# Antibody Fv design against a Caudoviricetes coil containing protein

The surface covered by the binder was a patch of short strands and adjoining loops on a coil containing protein from an unclassified Caudoviricetes virus. All structures and binding effects described here were computed, and none was measured.

Target sequence: MARTTVNTTDTYQEIAAGRCVITVIRSGRYYFNDVNLDANASLSYYKAGEQVVQTEAKPTFARGAGGTVIVDQEG

Starting Fv: VH: QVQLVESGGGVVQPGRSLRLSCASSGFTVSSYFMHWVRQPPGKGLEWVAFIGIILDPEYYSDSVKGRFTISRDNSKNTVYLQMNSLRAEDTALYYCARLAKGGDLSGTFDYWGQGTLVTVSS VL: EIVLTQSPSSLSASVQDRVTITCRASQVIDDELAWFQQKPGKAPKLLIYAASSLQSGVPSRFRGSGSGTDFTLTISSLQPEDFATYYCQQYYDIPFTFGGGTKVDIK

Modelled complex:
């Protein structure tokens, strides 16, 4: 498994190429999407210590100004 | 009934290693983020590290990063803290704590052990 | 990391007094603040979460308030079992951090 720490911004960035687990380090508003990179898509609130599981073998993009997450992906 | 019991503390010289254990019962340790929090004698509380649920993500305070390793043995329902290159400032009572999940309580420490004392002195 | 400043660091009070303890965060943490009680030789015990929500089994004389950066713990009528040290803790950002503590002594 490959593990990275990602600082998120208000623009989308690819954080994983396939299946992954995201662990939220800083509480905040994030959007995680595998397609449709709408800059105006609504953000959801996540608390520090929450995890998001992406089970499909598709890229994951993240947006969230001032955020920090750990990403685990198969690798 | 949820219970956390720390062990493995003791008196050691600087530069040595110790491994702390947090034996857990009344819940499945792999279903919760588990944390270590320490308290130097007569002082306040300092967060040390966590191990998460899915894929065991680990995170460390800057004061221990690179020297301490948190781990979990699910078959023994136990969390460990391997402490290498110990320093005098690591002297503290070490607690393990469970991170609550679900609803508004999510993200707080709902259960703590009684702690195990680590004294690092030359 | 987020610094929590508690005040006062200690106070003396009598049974049935109203006690107020403050906690100020170095940045906005919304309502992600908890209050813990710790008696000598014991682990911390959760009293308040989400700034103002009372943990199950905690007496209603404990009340939390505030949001953003300024938070308060109030004990409306101090009881003998309430003499302890109180800590605020933020869980907005990892590393989680604690205030320096407030020791409440019997007068």
């Amino acid at each position: 498994m490959a593990r990275t720490t990602v600082n998120t911004t208000d623009t989308y960035q690819e954080i994983a190429a396939g299946r992954c687990v995201i662990t939220v380090i800083r509480s905040g508003r994030y959007y995680f999407n595998d397609v449709n990179l709408d800059a105006n898509a609504s953000l959801s609130y996540y608390k520090a210590g929450e995890q998001v599981v992406q089970t499909e073998a598709k890229p994951t993009f993240a947006r969230g100004a001032g955020g920090t997450v750990i990403v685990d992906q198969e690798g | 009934q949820v219970q956390l019991v720390e062990s493995g503390g003791g008196v050691v010289q600087p530069g040595r290693s110790l491994r702390l254990s947090c034996a857990s019962s009344g819940f499945t340790v792999s279903s919760y983020f588990m944390h270590w929090v320490r308290q130097p004698p007569g002082k306040g509380l300092e967060w040390v590290a966590f191990i998460g649920i899915i894929l065991d993500p680990e995170y460390y305070s800057d004061s221990v990063k690179g020297r301490f390793t948190i781990s979990r043995d699910n078959s023994k329902n136990t969390v460990y803290l391997q402490m290498n290159s110990l320093r005098a400032e690591d002297t503290a009572l070490y607690y393990c704590a469970r991170l609550a999940k679900g609803g508004d309580l999510s993200g707080t420490f709902d259960y703590w052990g009684q702690g195990t004392l680590v004294t690092v002195s030359s | 990391e987020i610094v929590l400043t508690q005040s006062p660091s200690s106070l003396s009070a009598s049974v049935q007094d109203r006690v107020t303890i403050t906690c100020r965060a170095s940045q906005v943490i919304d309502d992600e603040l908890a209050w813990f009680q710790q008696k000598p030789g014991k682990a911390p015990k959760l009293l308040i979460y989400a700034a103002s929500s009372l943990q199950s089994g905690v007496p209603s004389r404990f009340r939390g308030s505030g949001s953003g950066t300024d938070f308060t713990l109030t004990i409306s009528s101090l009881q003998p079992e309430d003499f302890a040290t109180y800590y605020c803790q933020q869980y907005y950002d990892i590393p989680f951090t604690f205030g320096g503590g407030t020791k409440v002594d019997i007068k």

Numbering is sequential along each chain. H: and L: mark the binder's heavy and light chains, and unprefixed residues belong to the target. At the start, the heavy chain lay mainly over Val21, Thr23 and Gln51, and the light chain over Ile25 to Ser27, Tyr45 and Ala48. In each round, a script mutated the incumbent, the best design so far, and the variant was compared with it.

Round 1. H:p.Phe33Leu moved predicted binding upward. In CDR-H1, the phenylalanine had rested on Thr23, Gly49 and Gln51, whereas leucine kept only Gly49. Nearby, H:Ile53 gained a backbone hydrogen bond to Gln51 and H:Ile54 reached Val53, although some other contacts lapsed. The smaller side chain may have let CDR-H2 settle differently. The variant became the incumbent.

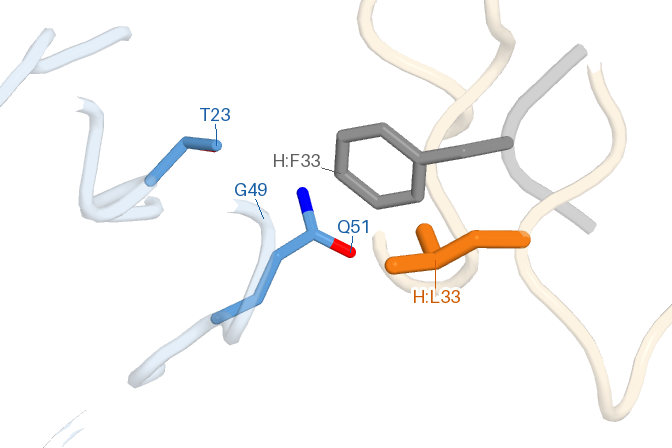
H:p.Phe33Leu beside Thr23, Gly49 and Gln51, with the old side chain gray, the new one orange and target residues blue. These views use one predicted model apiece and draw its polar contacts as dashes; the discussion ignores those that don't recur across predictions.

Round 2. According to the prediction, H:p.Ile54Pro bound worse than the incumbent. This CDR-H2 isoleucine had touched Val21, Gln51 and Val53, with a backbone hydrogen bond to Gln51. Proline retained only Val53. Its short ring and missing amide hydrogen probably suited the site poorly, and it was discarded.

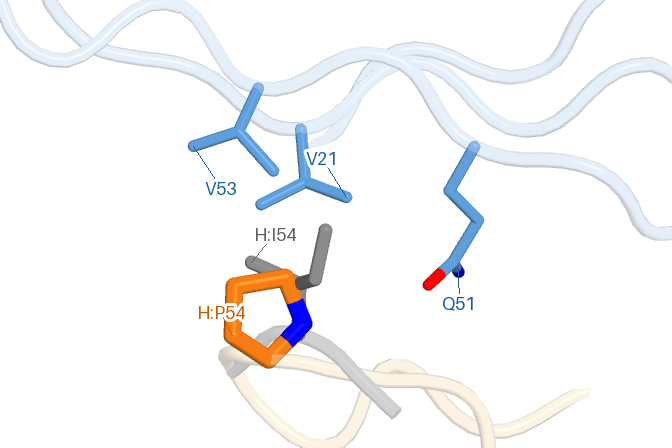
H:p.Ile54Pro near Val21, Gln51 and Val53.

Round 3. H:p.Ile54Phe + L:p.Tyr92His improved modelled binding. H:Phe54 gave up Gln51 but spread across Arg19, Cys20, Val21, Val53 and Thr55, while H:Leu33 and H:Ile53 packed against Gln51. In CDR-L3, histidine kept the tyrosine's contacts with Arg26 and Ser27, apart from a side-chain hydrogen bond to the Ser27 backbone. The broader nonpolar coverage was a plausible cause, but the mutations were not tested separately. Both were carried forward.

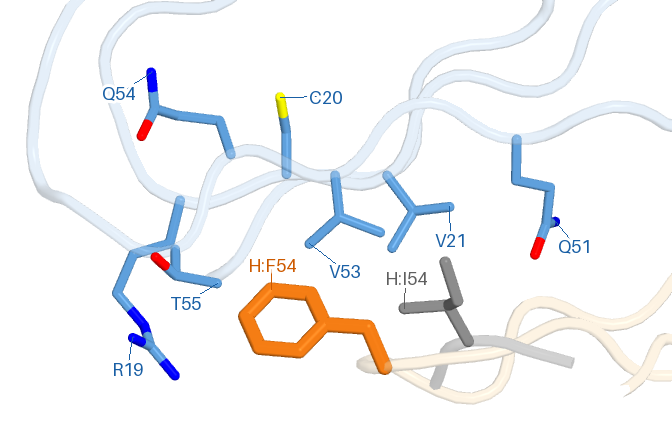
H:p.Ile54Phe with Arg19, Cys20, Val21, Gln51, Val53 and Thr55.

Round 4. After H:p.Ile53Asp + L:p.Ile94Phe, predicted affinity was far lower. In CDR-H2, aspartate hardly reached Gln51, losing the isoleucine's backbone hydrogen bond and its packing on Gln51 and Val53. In CDR-L3, phenylalanine preserved the contacts with Ile25 and Ala48. A charge in place of nonpolar packing looked the likelier problem, though the larger ring could also have contributed. Neither was kept.

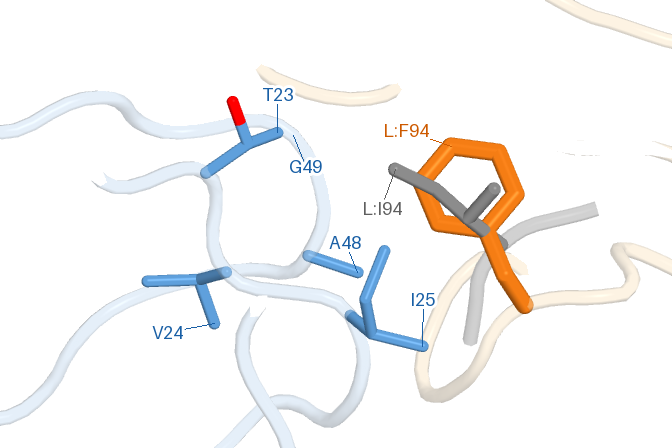
L:p.Ile94Phe near Ile25, Ala48 and Gly49.

Round 5. H:p.Phe54Leu weakened computed binding and was dropped. Of the surface the ring had covered, leucine touched only Val53, and H:Ile53 lost its packing too. Hydrophobicity alone seemed insufficient here without a broad, flat side chain.

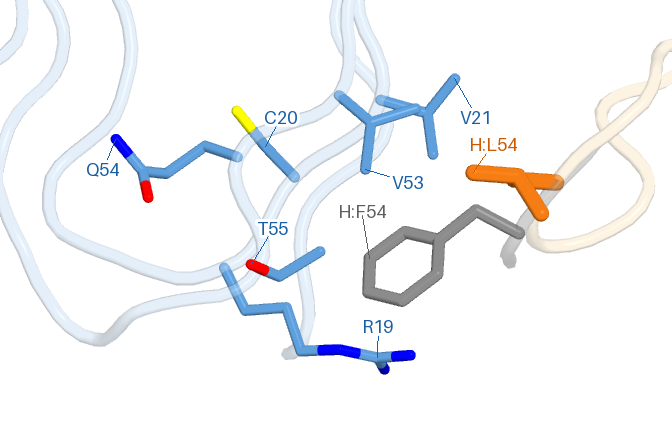
H:p.Phe54Leu with Arg19, Cys20, Val21, Val53 and Thr55.

Round 6. For L:p.Phe96Gln, the predicted direction of binding was downward. The CDR-L3 phenylalanine had lain against Ala48, which glutamine only grazed. A polar amide was presumably a poor partner for that methyl group, so phenylalanine stayed.

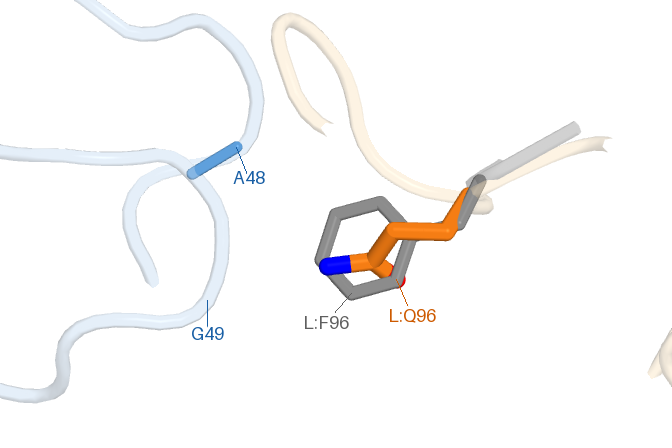
L:p.Phe96Gln beside Ala48 and Gly49.

Round 7. The H:p.Leu33Arg variant was predicted to bind far worse than the incumbent. Arginine kept the packing on Gly49 and Gln51 and added a hydrogen bond to the Gly49 backbone, so the contacts did not explain the loss. Confining a long, charged side chain may have cost more than the bond repaid. Leucine was retained.

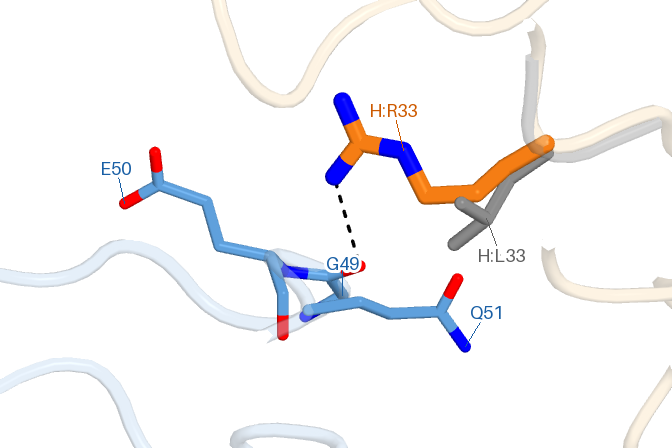
H:p.Leu33Arg with Gly49, Glu50 and Gln51.

Round 8. Binding-wise, H:p.Gly107Ala + L:p.Asp30Leu was impaired in the model. In CDR-H3, glycine had skimmed Ala48, while alanine leaned on Lys47. In CDR-L1, both aspartate and leucine were only marginally in touch with Tyr45. L:His92 lost its packing on Arg26, but neither mutation was clearly responsible, and both were set aside.

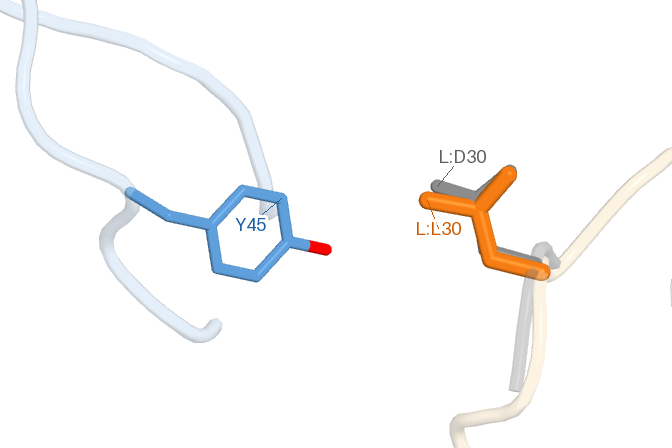
L:p.Asp30Leu near Tyr45.

Round 9. With H:p.Gly52Asp, expected affinity fell steeply. This CDR-H2 glycine had scarcely met Gln51. Aspartate hydrogen-bonded to it but sat close to the like charge of Asp72, and H:Leu33 and H:Ile53 lost their hold on Gln51. Repulsion and crowding probably combined, and glycine stayed.

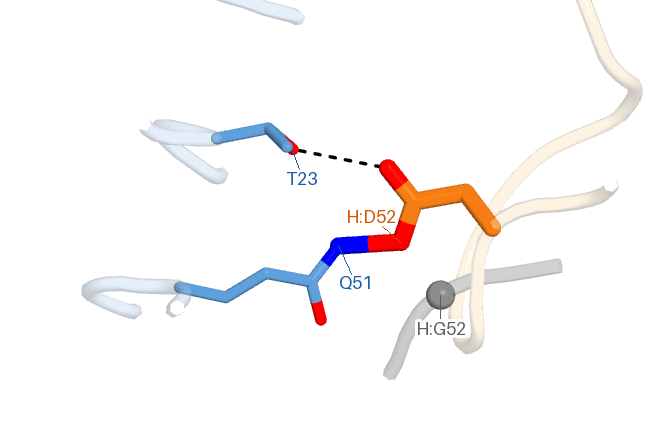
H:p.Gly52Asp beside Thr23 and Gln51.

Round 10. H:p.Glu58Ile in CDR-H2 weakened predicted binding and was not kept. Both residues made the same backbone hydrogen bond to Arg3, leaving no explanation in the contacts. Glutamate may have offered a longer-range attraction to the arginine.

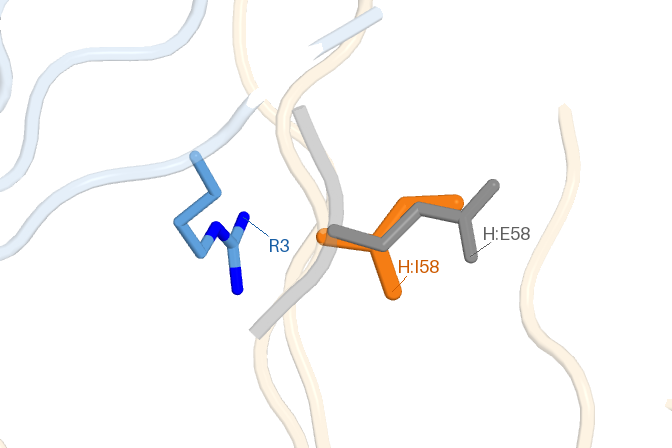
H:p.Glu58Ile next to Arg3.

Round 11. H:p.Leu55Ile sent computed binding downward. Both isomers of this CDR-H2 residue touched Met1, Val21, Gln73 and Glu74, but isoleucine exchanged Cys20 for Asp72. Branching nearer the backbone may have spoiled the fit, and leucine remained.

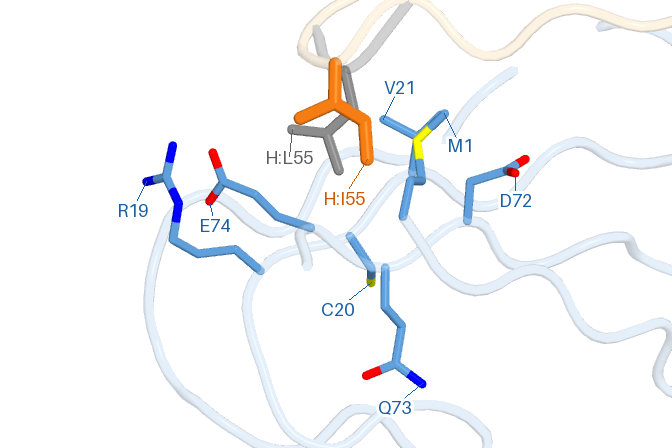
H:p.Leu55Ile among Met1, Cys20, Val21, Asp72, Gln73 and Glu74.

Round 12. According to the prediction, H:p.Asp104Leu bound about as well as the incumbent. This CDR-H3 position held Lys47 through a backbone hydrogen bond, which survived the change. The side chain apparently mattered little, and the incumbent stood.

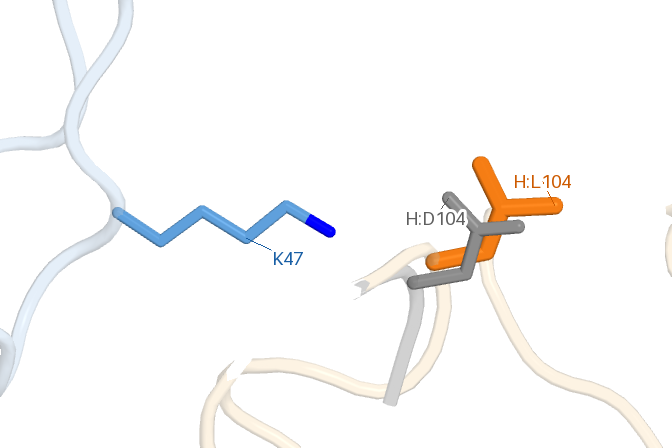
H:p.Asp104Leu beside Lys47.

Round 13. Modelled binding of H:p.Phe54Tyr was essentially unchanged. Tyrosine lost Arg19 but still covered Cys20, Val21, Val53 and Thr55. The shared aromatic ring seemed to be what counted, with no evident benefit from the hydroxyl. Phenylalanine was kept.

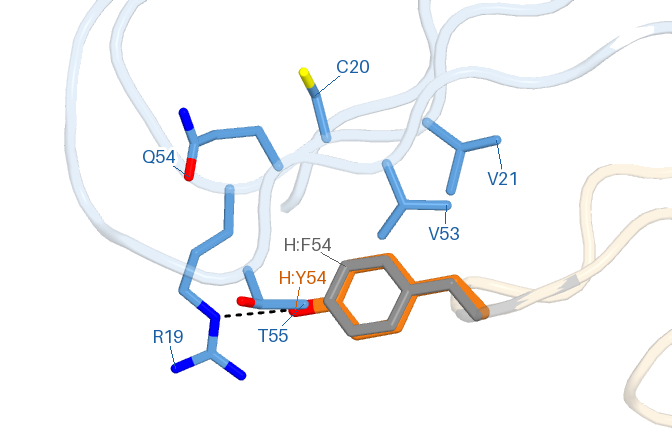
H:p.Phe54Tyr with Arg19, Cys20, Val21, Val53 and Thr55.

Round 14. After H:p.Gly52Tyr, predicted affinity was lower. Tyrosine added packing on Thr23 and Gln51 but, like aspartate, displaced H:Leu33 and H:Ile53 from Gln51. Glycine, which stayed, probably served by leaving room for those residues.

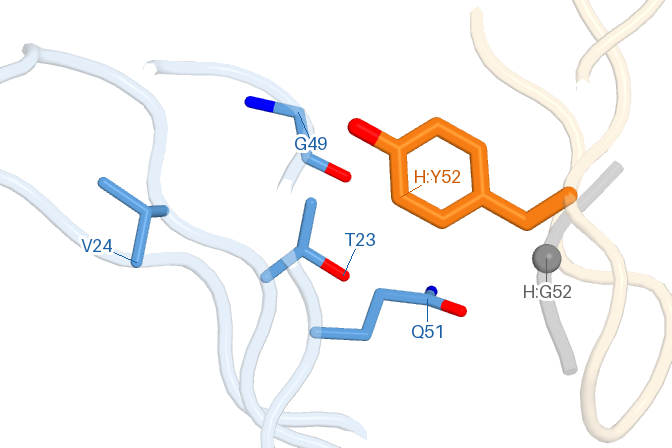
H:p.Gly52Tyr near Thr23, Gly49 and Gln51.

Round 15. H:p.Pro57Tyr weakened computed binding and was rejected. Tyrosine kept the proline's contacts with Val21 and Asp72 and added Met1. However, H:Ile53 lost its packing, and H:Phe54 shifted onto Gln51. Proline may have been holding CDR-H2 in a favorable shape.

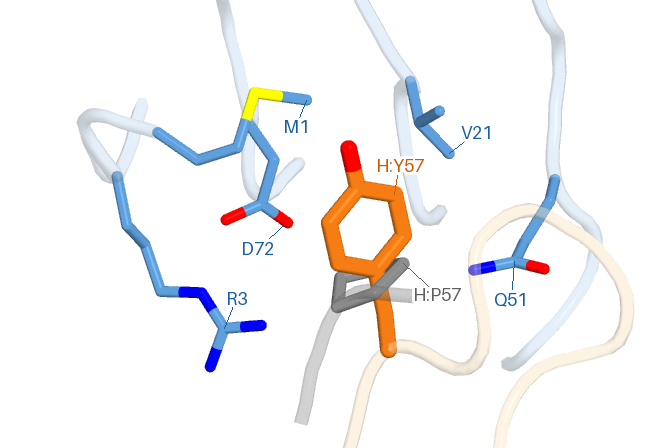
H:p.Pro57Tyr with Met1, Val21, Gln51 and Asp72.

Round 16. L:p.Ile94Thr moved predicted binding sharply downward. Threonine kept the packing and backbone pairing with Ile25 but no longer reached Ala48. Being shorter and more polar, it probably left this nonpolar spot poorly filled. Isoleucine was retained.

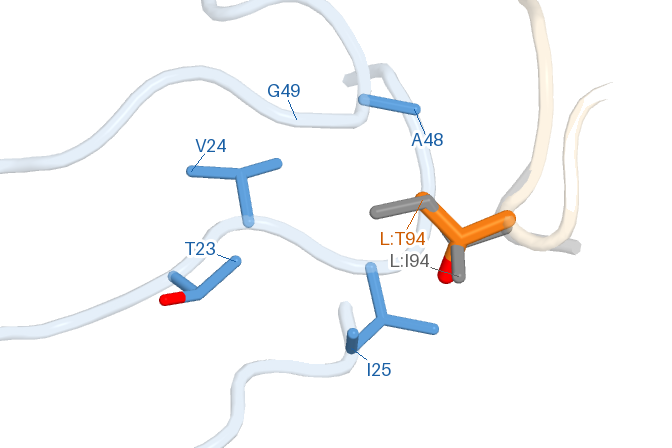
L:p.Ile94Thr near Ile25 and Ala48.

Round 17. H:p.Leu33Phe + L:p.Asp31Lys was predicted to bind worse than the incumbent. The restored phenylalanine regained Thr23, but H:Ile53 lost its packing on Gln51 and Val53. Neither residue at L:31, in CDR-L1, made lasting contact with the target. The result agreed with the preference for leucine in round 1, although an effect of the charge reversal could not be excluded. Both were dropped.

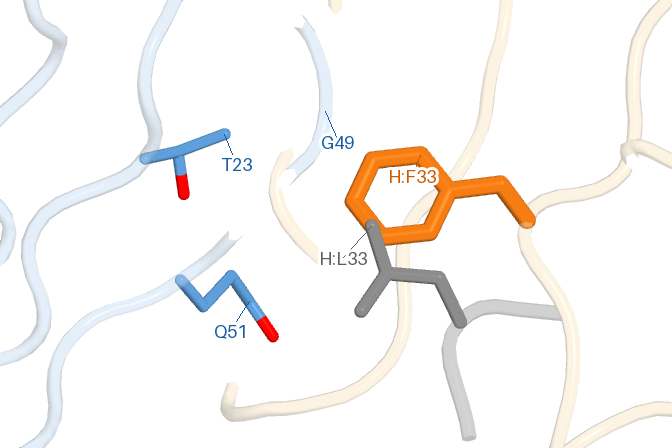
H:p.Leu33Phe beside Thr23, Gly49 and Gln51.

Round 18. Binding-wise, L:p.Glu32Val was greatly improved in the model. The CDR-L1 glutamate had packed against Tyr45 and hydrogen-bonded to it, whereas valine packed on both Tyr45 and Lys47. New hydrogen bonds linked L:Asp30 to Tyr45, L:Tyr91 to Ser27 and H:Ser106 to Glu50. A compact nonpolar group probably suited the tyrosine ring and lysine stem better than a partly buried carboxylate. The variant became the incumbent.

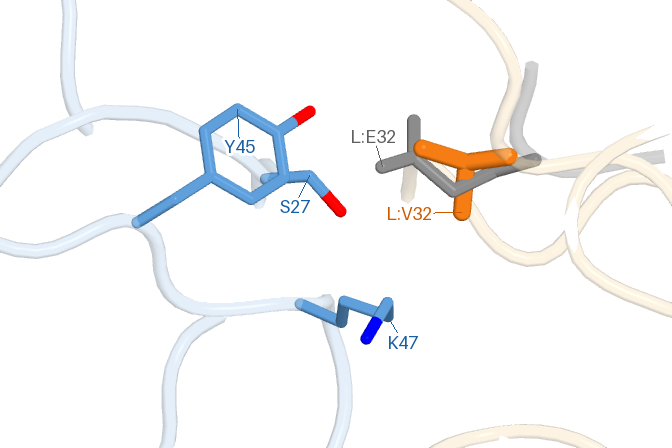
L:p.Glu32Val with Ser27, Tyr45 and Lys47.

The best design overall carried H:p.Phe33Leu + H:p.Ile54Phe + L:p.Glu32Val + L:p.Tyr92His. It was predicted to bind far better than the starting Fv, with a confidently modelled interface.

Final Fv: VH: QVQLVESGGGVVQPGRSLRLSCASSGFTVSSYLMHWVRQPPGKGLEWVAFIGIFLDPEYYSDSVKGRFTISRDNSKNTVYLQMNSLRAEDTALYYCARLAKGGDLSGTFDYWGQGTLVTVSS VL: EIVLTQSPSSLSASVQDRVTITCRASQVIDDVLAWFQQKPGKAPKLLIYAASSLQSGVPSRFRGSGSGTDFTLTISSLQPEDFATYYCQQYHDIPFTFGGGTKVDIK

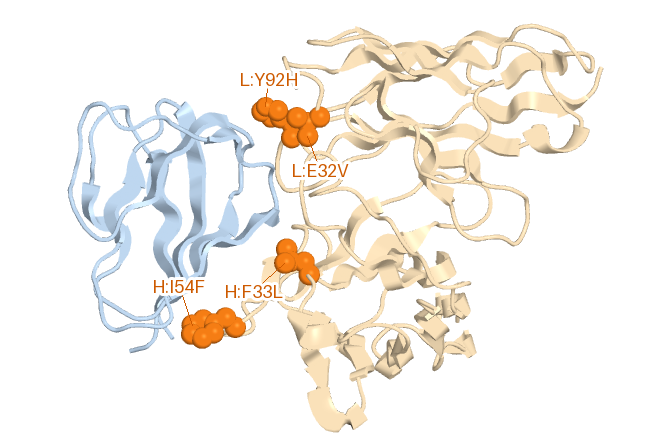
The final complex, with the target pale blue, the binder pale orange and side chains differing from the start as orange spheres.

On the heavy chain, the predictions favored an aromatic ring at H:54 over Val21 and Val53, with leucine at H:55 beside it. They also favored leucine at H:33, glycine at H:52 and proline at H:57, an arrangement that left H:Ile53 packed on Gln51 and Val53. Glutamate was preferred to isoleucine at H:58, while H:104 appeared to act through its backbone.

On the light chain, they favored nonpolar side chains: valine at L:32 against Tyr45 and Lys47, isoleucine at L:94 against Ile25 and Ala48, and phenylalanine at L:96 on Ala48. The final model also retained the CDR-L3 backbone bonds to Ile25 and Ser27 and the salt bridge from L:Asp93 to Arg26.

The predictions argued against charge at H:33, H:52 and possibly H:53, bulk at H:52, smaller aliphatic residues at H:54, and polar replacements at L:94 and L:96. An added contact tended not to help when it dislodged the packing around Gln51.